# Fitting a minibinder to caffeoyl-CoA O-methyltransferase

The site on this flowering-plant caffeoyl-CoA O-methyltransferase poses a double chemical problem. Its strands offer backbone groups that need hydrogen-bond partners, while nearby leucines and phenylalanines present a greasy surface that needs covering.

Target sequence: MQTRHWNLVYSLATLFLQLLLQYLMTITAIDPDKEAYEFGLPYIQRAGVDHKINFCHSDALTVLNDLIANGKEEGSFDFAFVDANKDAYIKYHELLLKLVKVGGIIAYDNTLWFGTVVEAEENVEEFAKKGRKHLLQLNSFLAADDRIELALVSIGDGLTLCRRLY

Starting binder, 74 residues: MIQLVKSKFSGEQLLEIFGSDIELVGLSAEEQAKLAAAEAKQPGAYERQVRRFLRRLKRVYPDVDEEELFRQAV

The binder's opening strand pairs with target strands around T26–I30 and D78–D83, and its helices cover hydrophobic residues such as target F16 and L20. All structures and outcomes here come from computation, not experiment.

## 1. Q3E

With Q3E, the binder's predicted hold on the target tightens greatly. Like the glutamine, binder E3 pairs with the backbone of target F81 and lies against I27, A29 and F81, but it also reaches L17. Elsewhere, binder Q32 gains a hydrogen bond to the backbone of target L152. The new charge finds no salt bridge, so the contacts do not fully explain the gain. This becomes the running best.

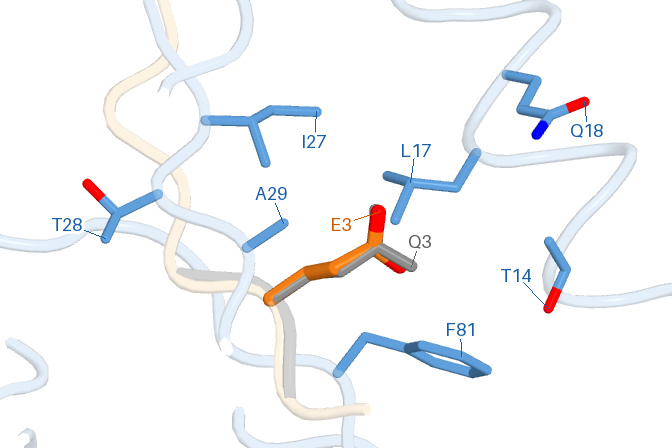
Q3E near target L17, I27, A29 and F81, with the old side chain gray, the new one orange and target residues blue. Each close-up shows one of several predicted models, with close polar atoms joined by dashes; only those that persist from model to model count as bonds in the text.

## 2. K6I + E39Y + A40R + Y46L

The K6I + E39Y + A40R + Y46L variant is predicted to bind far more weakly than the running best. No reliable complex emerges, so its contacts are unknown. Isoleucine cannot reproduce the salt bridge from binder K6 to target E73, but the changes beside target S154 and L12 could also be responsible.

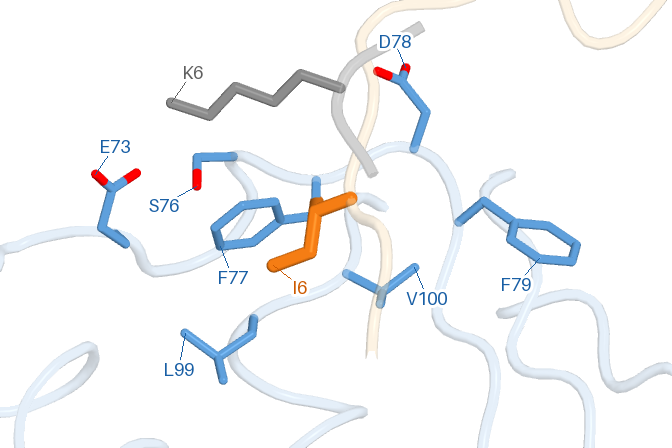
K6I near target E73, S76 and F77, with the variant overlaid on the earlier pose.

## 3. V5S + E12R + A36Q + V64N

Predicted binding by V5S + E12R + A36Q + V64N trails the running best by a wide margin. Again the binder's placement is uncertain. Binder V5 sits against target L24, I27 and F79, A36 against L112 and S154, and V64 against Y23. Polar replacements plausibly suit these largely greasy surroundings poorly, though none is tested alone.

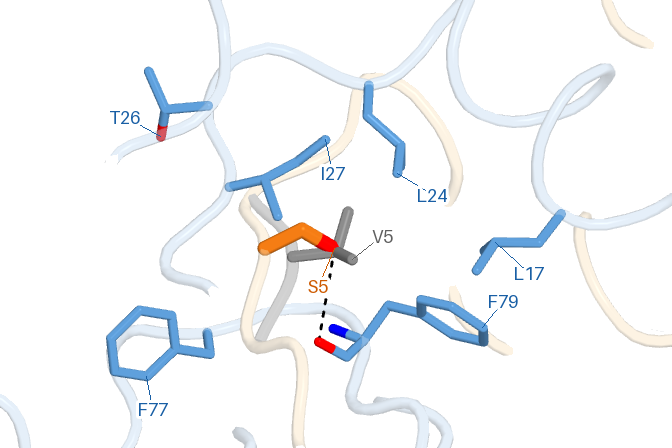
V5S near target L24, I27 and F79.

## 4. F53A + Y61F

If the binder acquires F53A + Y61F, the complex is expected to be much less stable. Binder F53 covers target F16, L19 and L20, whereas alanine only grazes L15. Binder F61 keeps target Y23 and adds L19. Uncovering the hydrophobic patch is the likelier cause, although the substitutions are not separated.

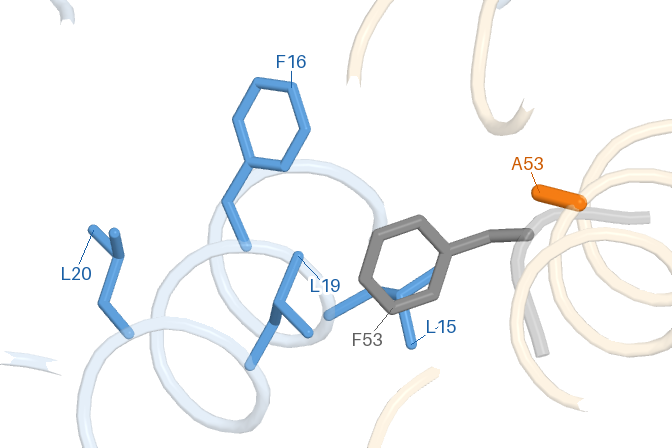
F53A near target F16, L19 and L20.

## 5. F18W

The binder is altered by F18W, and its modelled grip loosens sharply. In the hydrophobic pocket lined by target F16, L20, F79, L159 and L161, tryptophan adds A13 and L17 but gives up I155. Binder A36 and Q49 also lose hydrogen bonds to target S154, suggesting that the larger ring disturbs neighbouring contacts in this design.

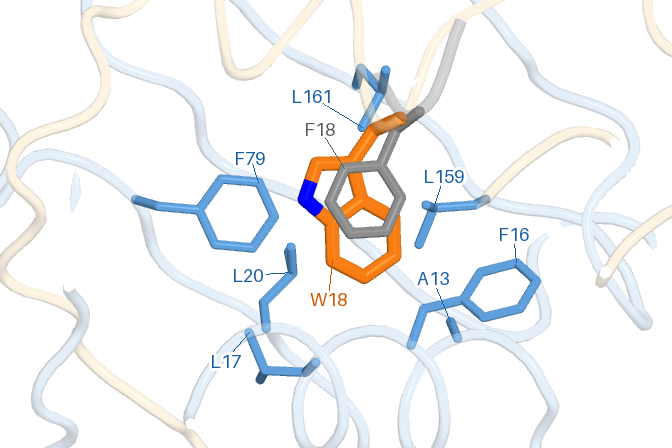
F18W among target A13, F16, L17, L20, F79, L159 and L161.

## 6. Q32M

With Q32M, the computed hold loosens greatly. Binder Q32 hydrogen-bonds to the backbone of target L152, while methionine merely brushes L150 and L152. The position appears to need a polar partner for that backbone, a role methionine fills poorly.

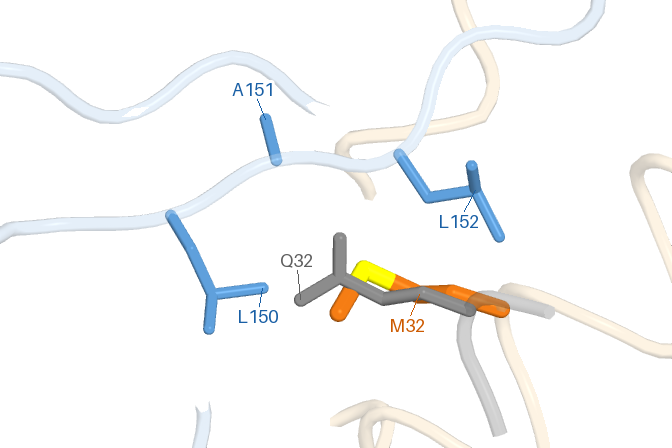
Q32M near target L150, A151 and L152.

## 7. A36Y

For the A36Y variant, predicted binding is weaker than that of the running best. Binder A36 nestles against target L112 and S154, with its backbone hydrogen-bonded to S154. Tyrosine reaches L152 and V153 but loses L112 and that bond. A small side chain probably lets this helix approach more closely.

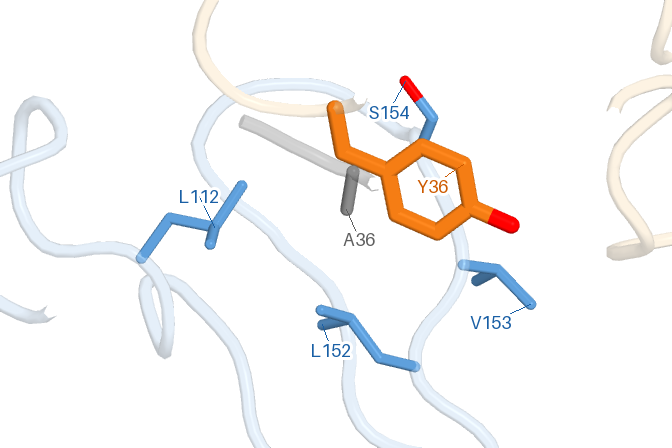
A36Y near target L112, L152, V153 and S154.

## 8. K6Y + A29Y

Predicted binding by K6Y + A29Y surpasses that of the running best. Binder Y6 keeps the strand pairing and the contacts with target S76 and F77, replacing the E73 salt bridge with a hydrogen bond. Binder A29 touches only target L150, whereas Y29 spreads onto L152, N139 and T160 and hydrogen-bonds to the last two. A ring tipped with a hydroxyl suits such mixed surfaces, though either substitution could supply the gain. Both carry forward.

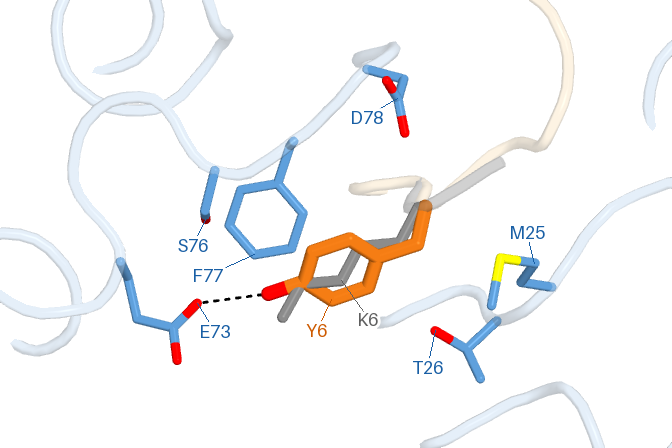
K6Y near target E73, S76 and F77.

## 9. G11N

Should the binder acquire G11N, the modelled complex becomes far less stable. Binder G11 barely meets target G103 and I105. Asparagine adds hydrogen bonds to target K101 and the V102 backbone, but binder L14 and L15 lose target I105. The extra bulk may displace this helix at a cost the new bonds cannot repay.

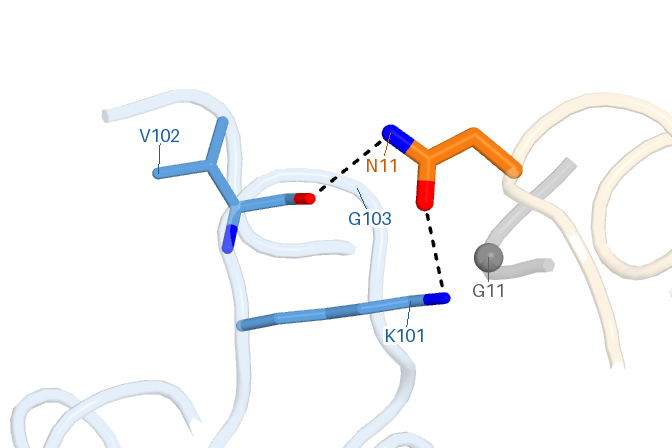
G11N near target K101, V102 and G103, with the old binder overlaid on the new pose.

## 10. L54I

L54I leaves the binder's predicted grip about as it was. Neither side chain makes lasting contact with the target, consistent with a neutral swap between similar residues. The running best retains leucine.

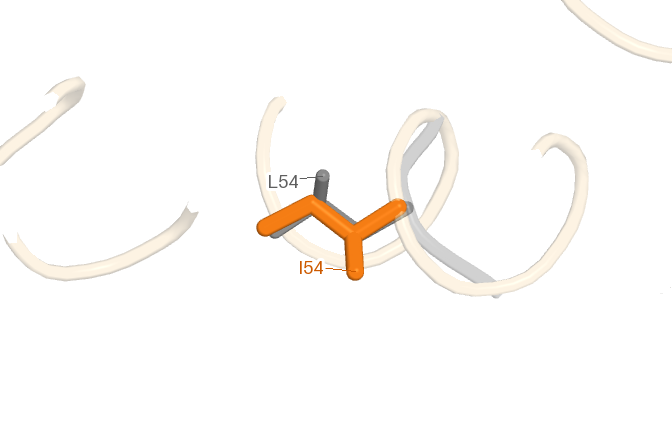
L54I, with no target residue close enough to draw.

## 11. Y6F + L24K + A36R + Q49Y

With Y6F + L24K + A36R + Q49Y, the expected hold loosens greatly. Binder F6 lacks the hydroxyl that bonds to target E73, and binder K24 loses target A151. Binder R36 bonds to the target L152 backbone but, like tyrosine there, gives up L112 and the S154 bond. Binder Y49 lies against target F16 and I155 without glutamine's bonds to S154 and G156. Any of these losses could matter.

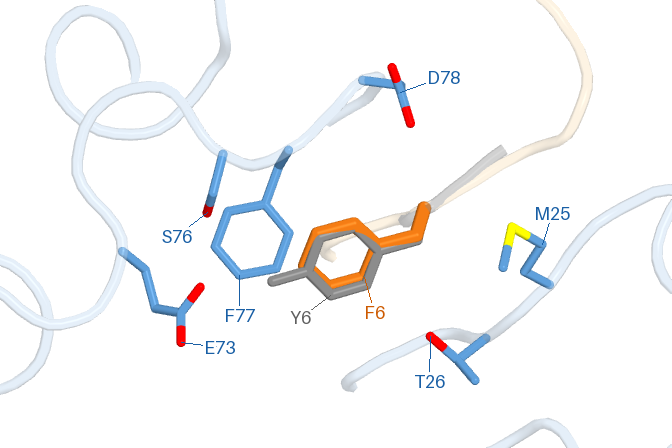
Y6F near target E73, S76 and F77.

## 12. G11N + S20F

The G11N + S20F variant has far weaker predicted binding than the running best. Binder S20 touches target V153, while F20 spreads across E149, L150, A151, L161 and R163. Binder N11 again bonds to the target V102 backbone. Because G11N alone already carries a large penalty, this result says little about S20F.

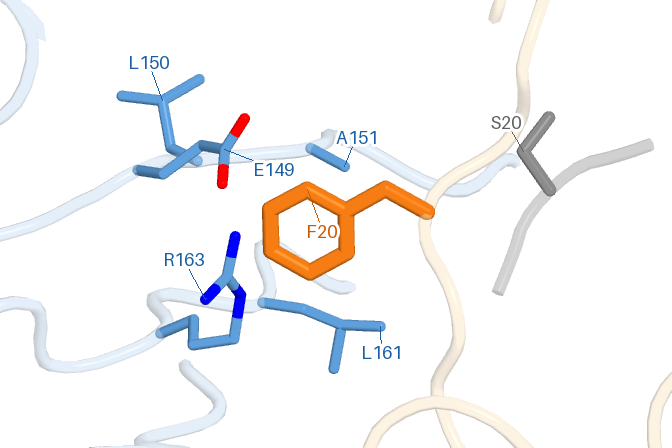
S20F near target E149, L150, A151, L161 and R163, with the old binder overlaid on the new pose.

## 13. F18W + S20F + Q42R + E47K

Modelled binding by F18W + S20F + Q42R + E47K surpasses that of the running best. Binder W18 fills the same pocket as in design 5, and F20 covers the same patch as in design 12, both touching target L161. Binder positions 42 and 47 have no persistent target contact before or after, though they add positive charge.

F18W is unfavourable alone in an earlier background, so its effect seems to depend on context. The two rings may complement each other, but no variant isolates the cause. All four substitutions carry forward.

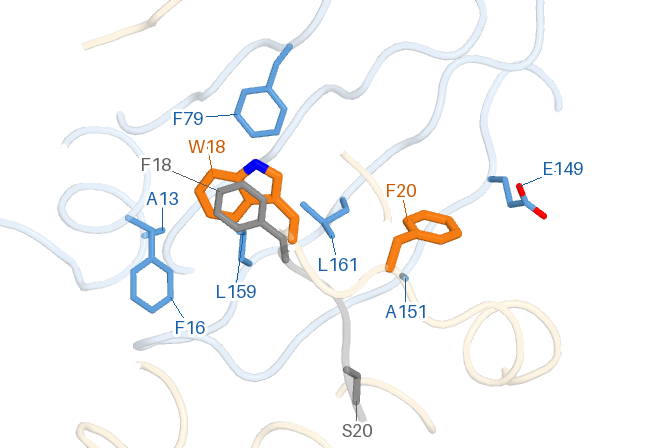
F18W and S20F near target F16, F79, E149, A151 and L161.

## 14. F9N + L14I

If the binder takes on F9N + L14I, the complex is predicted to be less stable. Binder position 9 trades hydrophobic contact with target L24 for a backbone hydrogen bond to K101. Binder I14 keeps target D78 and adds I105. Losing the ring may be costly, as may putting a β-branched residue in a helix.

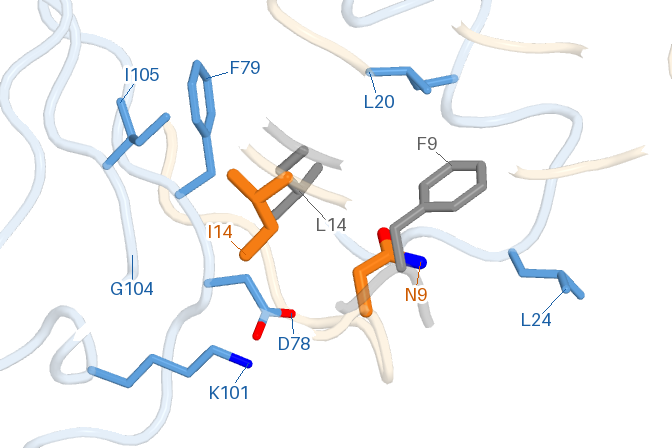
L14I and F9N near target L24, D78, K101 and I105.

## 15. M1Y + Y46L

The binder is altered by M1Y + Y46L, and its computed grip loosens. Binder Y1 keeps the pairing with target D83 and gains F81, but loses methionine's contact with Y37 and the backbone bond to D31. Binder L46 touches target L12, as the tyrosine does. The visible changes point toward position 1 without clearing Y46L.

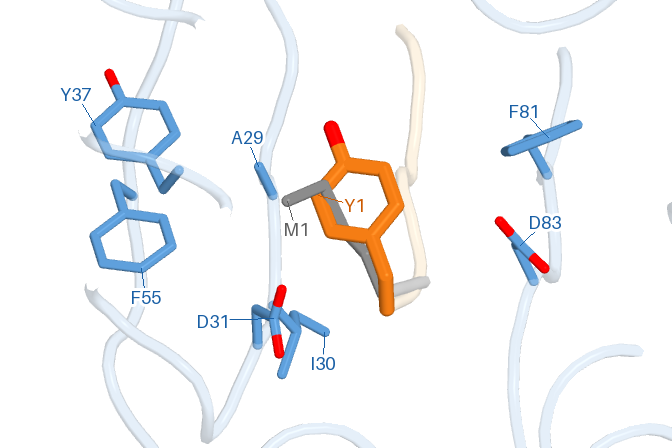
M1Y near target A29, D31, Y37, F81 and D83.

## 16. L14V + A33G

With L14V + A33G, the predicted hold loosens sharply. Binder position 14 shifts from target D78 to F79 and I105, while position 33 makes only glancing contact around target L112 and V118 either way. These contacts explain little. Both replacements favour helices less than the originals, which may weaken the binder's fold.

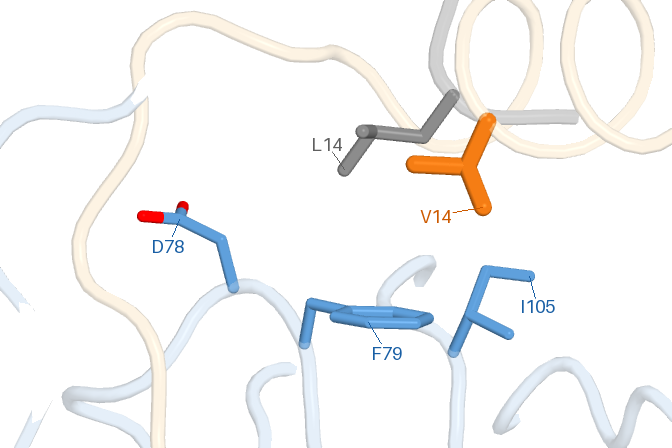
L14V near target D78, F79 and I105.

## 17. V5L + W18L + L24K + Q49R

For V5L + W18L + L24K + Q49R, expected binding is far weaker than that of the running best. Binder L5 preserves the strand pairing, and R49 keeps a bond to the target S154 backbone while losing L12. Binder K24 exchanges target A151 for a salt bridge to E149. Binder L18 reaches only target F16 and L161, so an underfilled pocket is a plausible, though unisolated, cause.

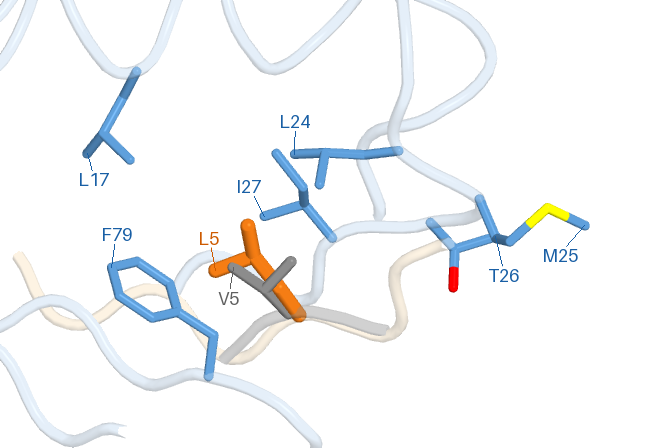
V5L near target L24, M25, I27 and F79.

## What this target wants

Design 13 is the best overall, with far stronger predicted binding than the start and a confidently modelled interface. It carries Q3E + K6Y + F18W + S20F + A29Y + Q42R + E47K.

Final sequence: MIELVYSKFSGEQLLEIWGFDIELVGLSYEEQAKLAAAEAKRPGAYKRQVRRFLRRLKRVYPDVDEEELFRQAV

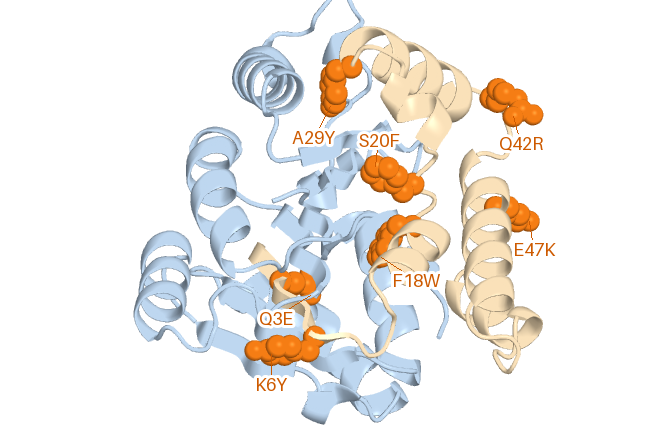
The final complex, with the target pale blue, the binder pale orange and side chains that differ from the start as orange spheres.

The predictions favour a binder whose opening strand pairs with the target backbone, with methionine at position 1, glutamate at 3, valine at 5 and tyrosine at 6. Of these, only glutamate has a benefit shown in isolation.

They also favour aromatic cover: binder positions 18 and 53 against target F16 and L20, position 20 near target L161, and a tyrosine at 29 bonding to target N139 and T160. Tryptophan at 18 is supported only alongside the other changes in design 13. Along the target's L152–S154 stretch, the preferred binder has glutamines at 32 and 49 to bond with the backbone, and a small alanine at 36.

The predictions argue against enlarging binder G11 or A36 and against removing the hydrogen bond from Q32. More tentatively, they discourage shrinking the buried rings, placing polar residues on greasy patches and weakening the helices. A new hydrogen bond or salt bridge is best judged alongside the contacts it displaces.